A binder for this site on LALA0S15e01816g1_1, a protein from Saccharomycetaceae, had to contend with mixed chemistry. Aliphatic and aromatic side chains, which favor burial, lay among acidic and basic groups, which are costly to remove from water unless they find polar partners.

The target sequence was: MSLFRTLQSRPRIITLFTHDVASKPSTLIMQQLRAGSSDKYEIEVHTKFPTLDQLKYMNGINSAALQAQVPNLSTLLLKDTTYETFNKDLKKCVSLKSWNSSSSLWVDWEKQKLGNDASSIKSALESV

The starting design, a 64-residue minibinder with three helices, was: SIVMVTLEELKELTFRAFRELIRDHRGERAKKFMKVMGEYMEKNKNRFAMEEVDKIFEEFWLNQ

The predicted pose of the binder on its target:
């Protein structure tokens, strides 16, 4: 099968970046994602810090929400792709104060939207 | 018979492939892909054979 045609049929993916899936911020976002209709998108759970290229992409979507989730965002955007924070376990990033434990980050890659709370994902899903 | 891809289809799927490579932790490959596709679109204008497009996408998706 052609990769070109395979990409046309791929499901929409919404990624939840979380240090702890059982945390209240994550469970509130997940509740909205599950209520929104599972046949319209797949949910990916990611427990490692974004790569530099992911971080740059997300910064172009919504820098305010990203900054709230990643306190040292401006410093990280200037680092090399090999800098230790990228791909690091998010639980460790919380301990190092590079990831906000009071929130979690959802990213809708196809719709080019992101947020850090349940109200933002609820609003994004309602605008279909 | 030759199956053709429109410019609009090619742009849409190129950006979708780019976003997928970024999501999948392959940012360096994503940047190279965009450069190659930009050059391909510029050289071929509106003459995009599906078979040629497939070969380029396969290079960036299946190969290392």
């Amino acid at each position: 099968m052609s990769l070109f045609r395979t990409l046309q049929s791929r499901p929409r993916i919404i990624t939840l970046f979380t240090h702890d899936v059982a945390s209240k911020p994550s469970t509130l976002i997940m509740q909205q994602l599950r209520a929104g209709s599972s046949d319209k998108y797949e949910i990916e759970v990611h427990t490692k810090f974004p790569t530099l290229d992911q971080l740059k992409y997300m910064n172009g979507i919504n820098s305010a929400a990203l900054q709230a989730q990643v306190p040292n965002l401006s410093t990280l955007l200037l680092k090399d792709t090999t800098y230790e924070t990228f791909n690091k376990d998010l639980k460790k990033c919380v301990s190092l104060k590079s990831w906000n434990s009071s929130s979690s980050l959802w990213v809708d890659w196809e719709k080019q939207k992101l947020g850090n709370d349940a109200s933002s994902i609820k609003s994004a899903l309602e605008s279909v | 018979s030759i199956v053709m891809v429109t410019l609009e289809e090619l742009k849409e799927l190129t950006f979708r492939a780019f976003r997928e490579l970024i999501r999948d932790h392959r940012g360096e490959r994503a940047k190279k892909f965009m450069k190659v596709m930009g050059e391909y679109m510029e050289k071929n204008k509106n003459r995009f054979a599906m078979e040629e497009v497939d070969k380029i996408f396969e290079e960036f998706w299946l190969n290392q």

All structures were computed, and each reported effect rests on a prediction of interface quality, not on a measurement. Each mutant was made from, and compared with, the best design up to that point, called the incumbent.

After Ile22Leu, in binder helix 1, the modelled interface was plausibly more stable. Isoleucine had rested against target Asp53, Gln54 and Tyr57, with a hydrogen bond from its backbone to Gln54. Leucine kept all of these and also reached target Trp109. Moving the side-chain branch one carbon outward probably gave a better fit among the target's aromatic rings. The mutation was carried forward.

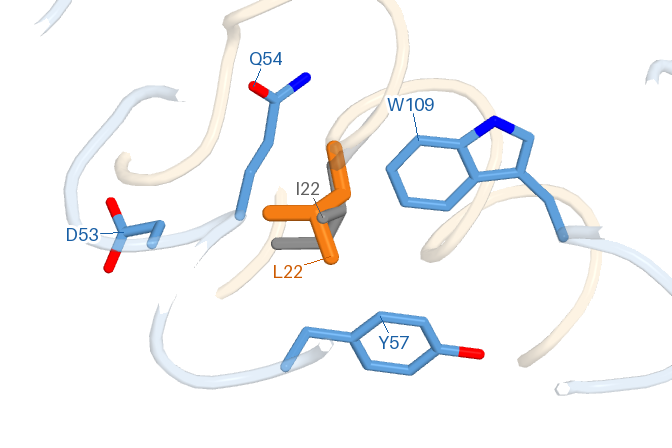
Ile22Leu beside target Asp53, Gln54, Tyr57 and Trp109, with the old side chain in gray, the new one in orange and target residues in blue. Dashes in these pictures mark polar contacts in a single prediction; the discussion ignores those that don't recur across predictions.

The Leu13Val mutant, also in helix 1, was predicted to bind more strongly than the incumbent. Valine covered the same target residues as leucine: Phe4, Leu7 and Gln8. Elsewhere, binder Glu9 gained a salt bridge to target Arg5, and binder Arg19 settled against target Trp109 and Glu110. The shorter side chain may have let the helix seat more closely. This mutant became the incumbent.

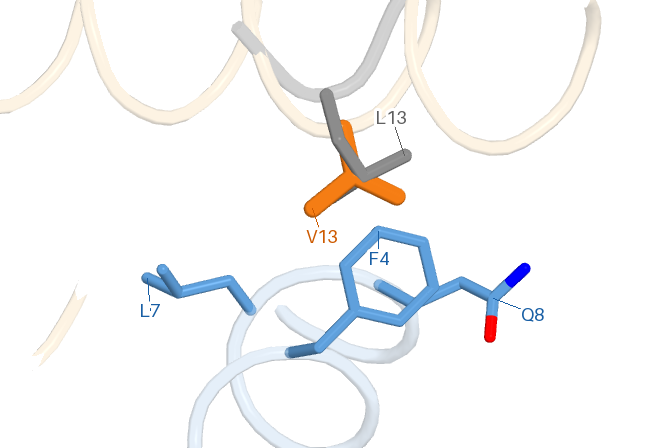
Leu13Val with target Phe4, Leu7 and Gln8.

Trp61Tyr, in helix 3, amounted to a neutral change in the prediction. Both rings lay against target Leu3 and Leu7, which suggested that the larger indole offered this aliphatic patch little that a phenol could not. The incumbent was retained.

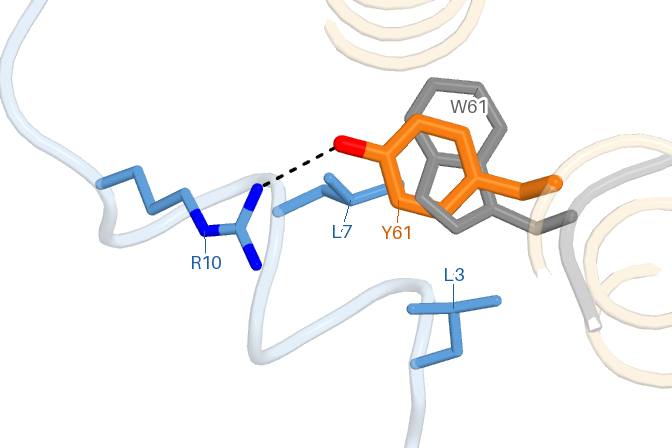
Trp61Tyr with target Leu3, Leu7 and Arg10.

In the model, Arg23Lys in helix 1 appeared to leave the binder far worse at binding the target. Arginine had lain against target Ile13 and Trp109 and formed a salt bridge with Glu44, while its backbone hydrogen-bonded to target Gln54. The mutant could not be placed reliably, so its contacts were unknown. Because lysine preserved the charge, the reach and flat guanidinium group of arginine probably mattered. The mutation was discarded.

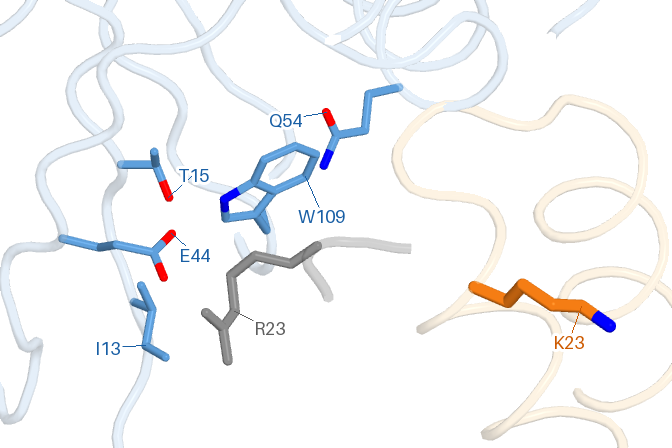
Arg23Lys, with the mutant superimposed on the earlier design's pose, beside target Ile13, Thr15, Glu44, Gln54 and Trp109.

Predicted binding was impaired by Arg16Tyr, in helix 1. Arginine had hydrogen-bonded to the backbone of target Leu7 and Gln8 and paired with target Glu110. Tyrosine merely leaned on target Leu7 and Arg10. A neutral ring apparently could not replace a cation able to serve backbone carbonyls and a carboxylate at once, and Arg16 was kept.

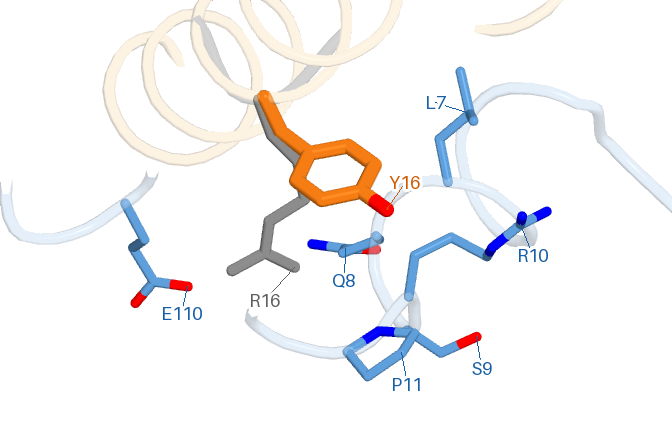
Arg16Tyr with target Leu7, Gln8, Arg10 and Glu110 among the surrounding residues.

With Leu22Glu, the computed interface was plausibly far less stable. Leucine had fitted among target Asp53, Gln54, Tyr57 and Trp109, whereas the mutant yielded no trustworthy binding arrangement. Glutamate would probably have been partly buried next to the negative charge of target Asp53, in a space that had accommodated both isoleucine and leucine. The binder kept Leu22.

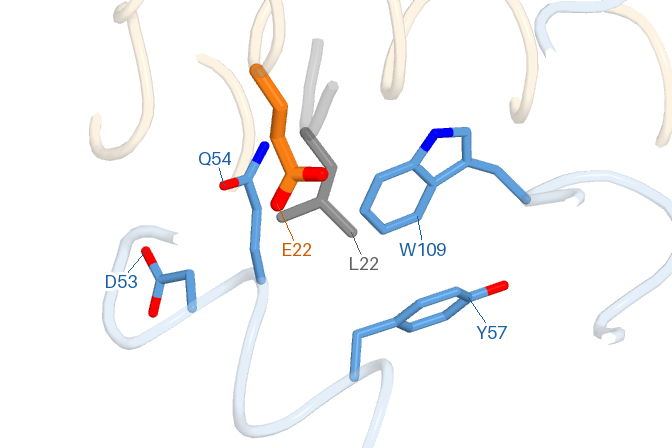
Leu22Glu with target Asp53, Gln54, Tyr57 and Trp109.

The Met50Glu mutant, in helix 3, was expected to bind much less strongly than the incumbent. Methionine had covered target Phe4 and Arg5, but glutamate found no consistent partner, and the binder shifted. Binder Glu9 lost its salt bridge to target Arg5, binder Val13 and Arg16 lost their contacts with target Gln8, and binder Asp24 approached the similarly charged target Glu44. New contacts from binder Arg16 to target Leu7 and from binder Arg29 to the backbone of target Pro11 did not compensate. Methionine thus seemed to act as a nonpolar anchor, and it was retained.

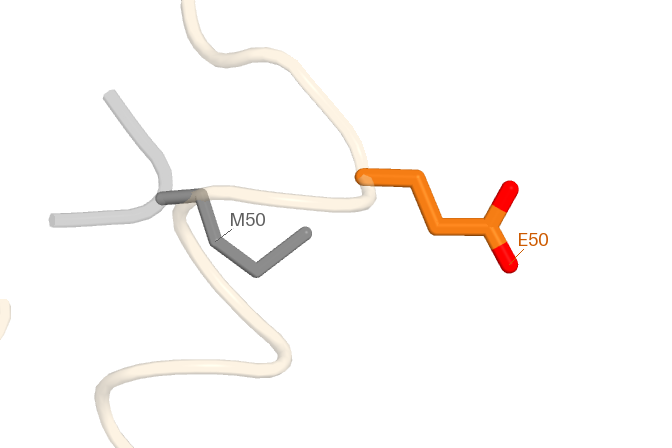
Met50Glu, with the earlier binder superimposed on the new pose and no target residue near enough to be drawn.

Arg19Tyr, in helix 1, was a predicted setback. Arginine had hydrogen-bonded to target Tyr57 and the Trp109 backbone while lying along Trp109 and Glu110. Tyrosine instead met target Ile13 and Trp109 and hydrogen-bonded to Glu44. Binder Arg23 lost its contacts with target Ile13 and Gln54, suggesting that the ring had intruded on its space. The salt bridge from binder Glu9 also disappeared, and binder Glu12 and Lys31 came near target charges of their own sign. The mutation was dropped.

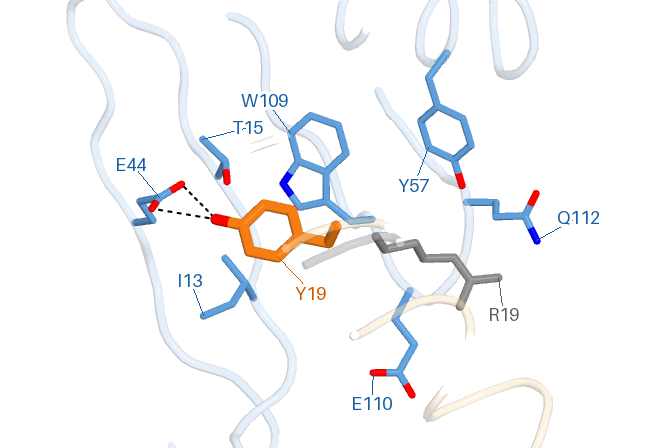
Arg19Tyr with target Ile13, Glu44, Tyr57, Trp109 and Glu110 among the residues drawn.

Arg19Leu appeared to leave the modelled binder better at binding the target. Leucine gave up the hydrogen bonds of arginine and nestled against target Tyr57, Trp109 and Glu110. Binder Phe15 and Arg16 gained packing against target Glu110, although binder His25 parted from target His46. A compact nonpolar side chain probably fitted this aromatic surface well enough to outweigh the lost polar bonds. The mutant became the incumbent.

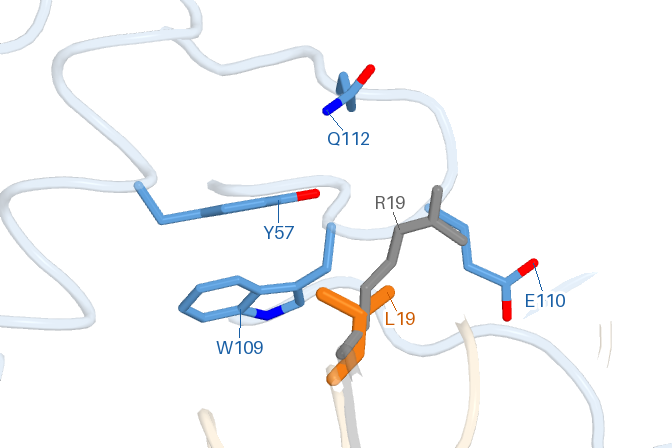
Arg19Leu with target Tyr57, Trp109, Glu110 and Gln112.

For the double mutant carrying Asp24Thr in helix 1 and Phe57Leu in helix 3, predicted binding was improved. Neither residue at binder position 24 touched the target consistently, and binder Leu57 met target Leu3, Phe4 and Leu7 just as phenylalanine had. Binder Glu9 lost its salt bridge to target Arg5. These contacts did not explain the gain, and neither mutation could be credited alone. Both were carried forward.

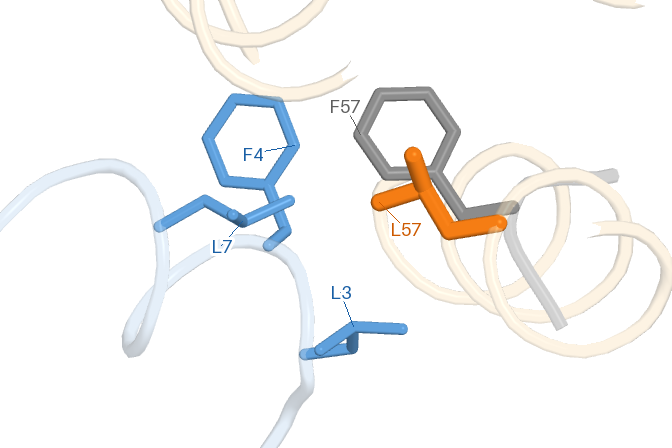
Phe57Leu with target Leu3, Phe4 and Leu7.

Following Gly27Arg, in helix 2, the predicted interface was plausibly much less stable. Glycine and arginine each only grazed target Asp53, and no salt bridge formed. The losses appeared in helix 1: binder Leu19 left target Glu110, binder Leu22 left target Trp109, and binder Arg23 lost its backbone hydrogen bond to target Gln54. The long side chain may have disturbed the seating of that helix. The incumbent stood.

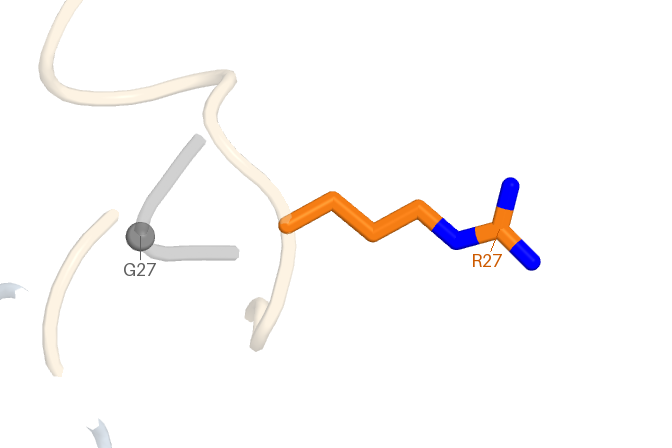
Gly27Arg, with the earlier binder overlaid on the new pose and no target residue close enough to be shown.

The Leu19Trp mutant was computed to bind far less strongly than the incumbent. Tryptophan still touched target Trp109 and Glu110, but exchanged the packing of leucine against target Tyr57 for a hydrogen bond. Binder Phe15 and Arg16 lost their packing against target Glu110, while binder His25 regained contact with target His46. Together with the tyrosine result, this suggested that rigid rings at position 19 crowded their neighbors. Leucine was kept.

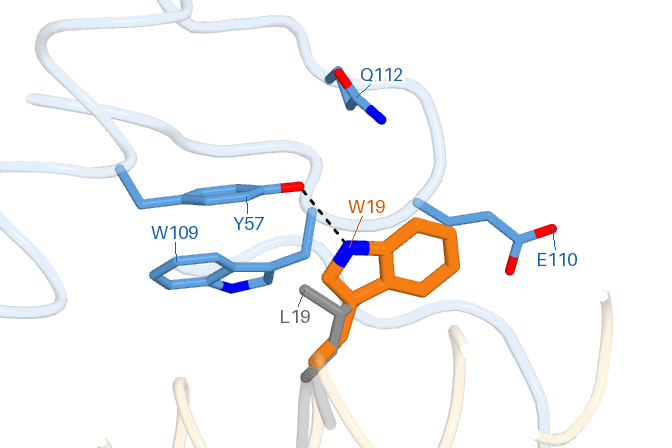
Leu19Trp with target Tyr57, Trp109, Glu110 and Gln112.

The predicted effect of Phe15Met, in helix 1, was neutral. Methionine lay against target Glu110 as phenylalanine had, so this contact did not seem to require an aromatic ring. The mutation was not adopted.

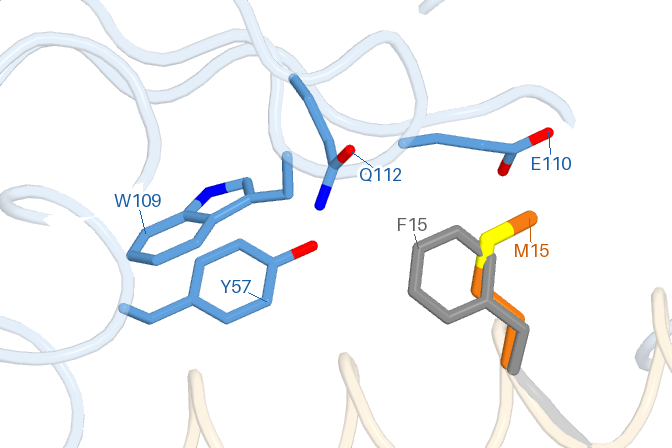
Phe15Met with target Tyr57, Trp109, Glu110 and Gln112.

In the model, Glu28Asp in helix 2 left the binder no better or worse at binding the target. Glutamate had placed its negative charge near target Asp53, whereas the shorter aspartate only brushed that residue. Any repulsion relieved was probably small, and the binder kept Glu28.

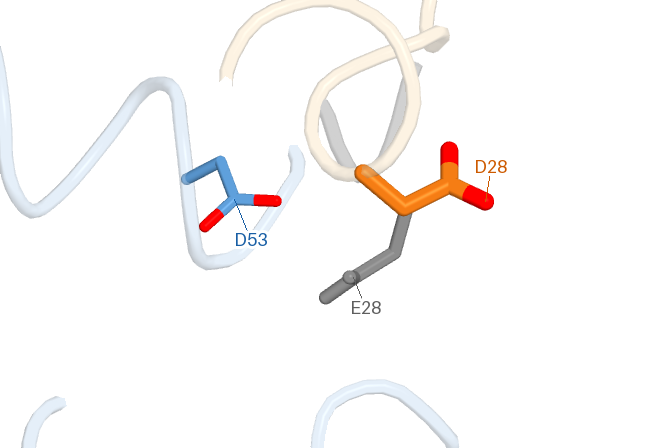
Glu28Asp with target Asp53.

Computed binding was essentially unchanged by Gly27Ser. Serine turned the glancing contact of glycine with target Asp53 into firmer packing, without evident benefit. Its tolerance suggested that the earlier penalty for arginine came from size or charge, and not from a strict need for glycine. The incumbent remained in place.

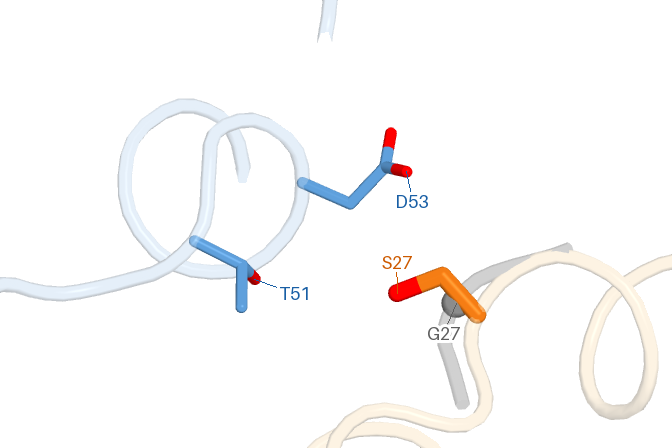
Gly27Ser with target Thr51 and Asp53.

After Val5Tyr, in the loop preceding helix 1, the modelled interface was plausibly less stable. Valine had touched only target Phe4. Tyrosine reached both Phe4 and Arg5, and binder Glu9 also engaged this pair, but binder Met50 lost contact with both. The ring seemed to have displaced a more useful partner, consistent with the cost of Met50Glu. The mutation was rejected.

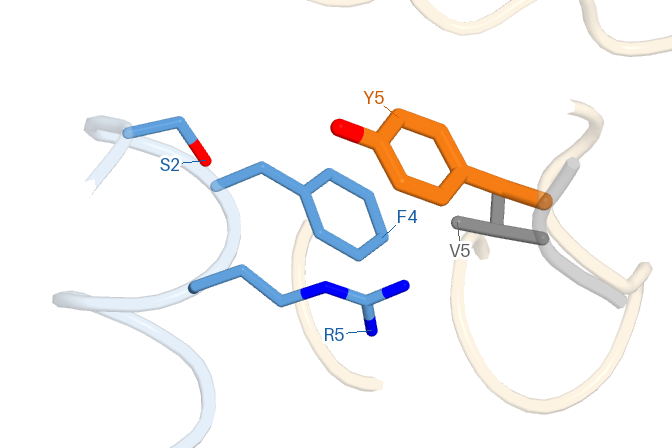
Val5Tyr with target Ser2, Phe4 and Arg5.

The Trp61Leu mutant was predicted to bind more strongly than the incumbent. Tryptophan had spanned target Leu3 and Leu7, whereas leucine touched only Leu3, so the contacts alone did not account for the gain. Since tyrosine had been neutral here, a smaller, aliphatic side chain may have suited the end of helix 3 better than either ring. The mutation was carried forward.

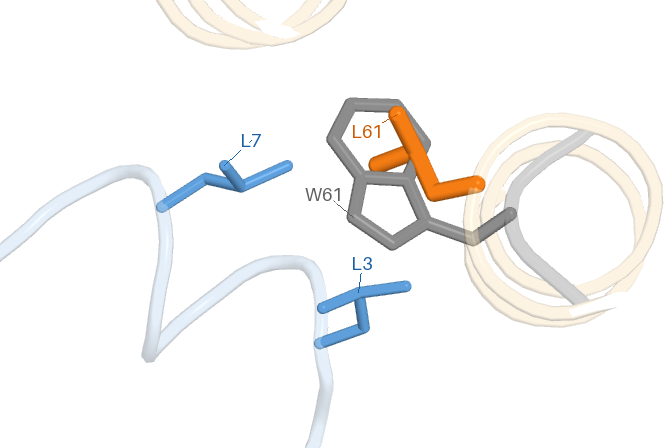
Trp61Leu with target Leu3 and Leu7.

The best design overall combined Leu13Val, Arg19Leu, Ile22Leu, Asp24Thr, Phe57Leu and Trp61Leu. It ranked far above the starting design in predicted binding, and its interface was modelled with confidence.

Its sequence was: SIVMVTLEELKEVTFRAFLELLRTHRGERAKKFMKVMGEYMEKNKNRFAMEEVDKILEEFLLNQ

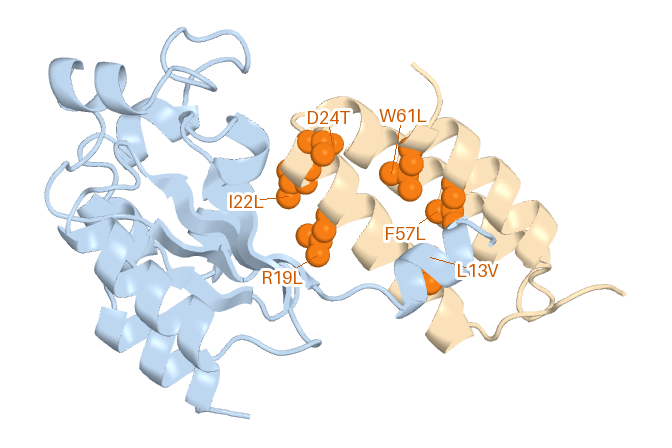
The whole final complex, with the target in pale blue, the binder in pale orange and the side chains that differ from the start as orange spheres.

The predictions favored moderately sized nonpolar side chains on two target surfaces. Around target Leu3, Phe4 and Leu7, these were binder Val5, Val13, Met50, Val53, Leu57 and Leu61, although Val53 was never varied and Leu57 was tested only alongside Thr24. Around target Tyr57 and Trp109, leucine was the preferred residue among those tried at binder positions 19 and 22.

The predictions also favored arginine at binder position 16, facing target backbone carbonyls and Glu110, and at position 23, facing target Glu44 and Trp109. Further polar contacts were present but untested, including salt bridges from binder Glu20 to target Arg10 and from binder Lys31 to target Asp53, and hydrogen bonds from binder Asp54 to target Ser2 and the adjacent backbone. Binder positions 15, 27 and 28 tolerated modest substitutions.

The binder changes that the predictions disfavored were glutamate at the nonpolar positions 22 and 50, large rings at positions 5, 16 and 19, arginine at position 27, and even the conservative lysine at position 23. Overall, the modelled target favored compact side chains that covered its hydrophobic surfaces while leaving neighboring binder residues, especially the two arginines and Met50, free to make their own contacts.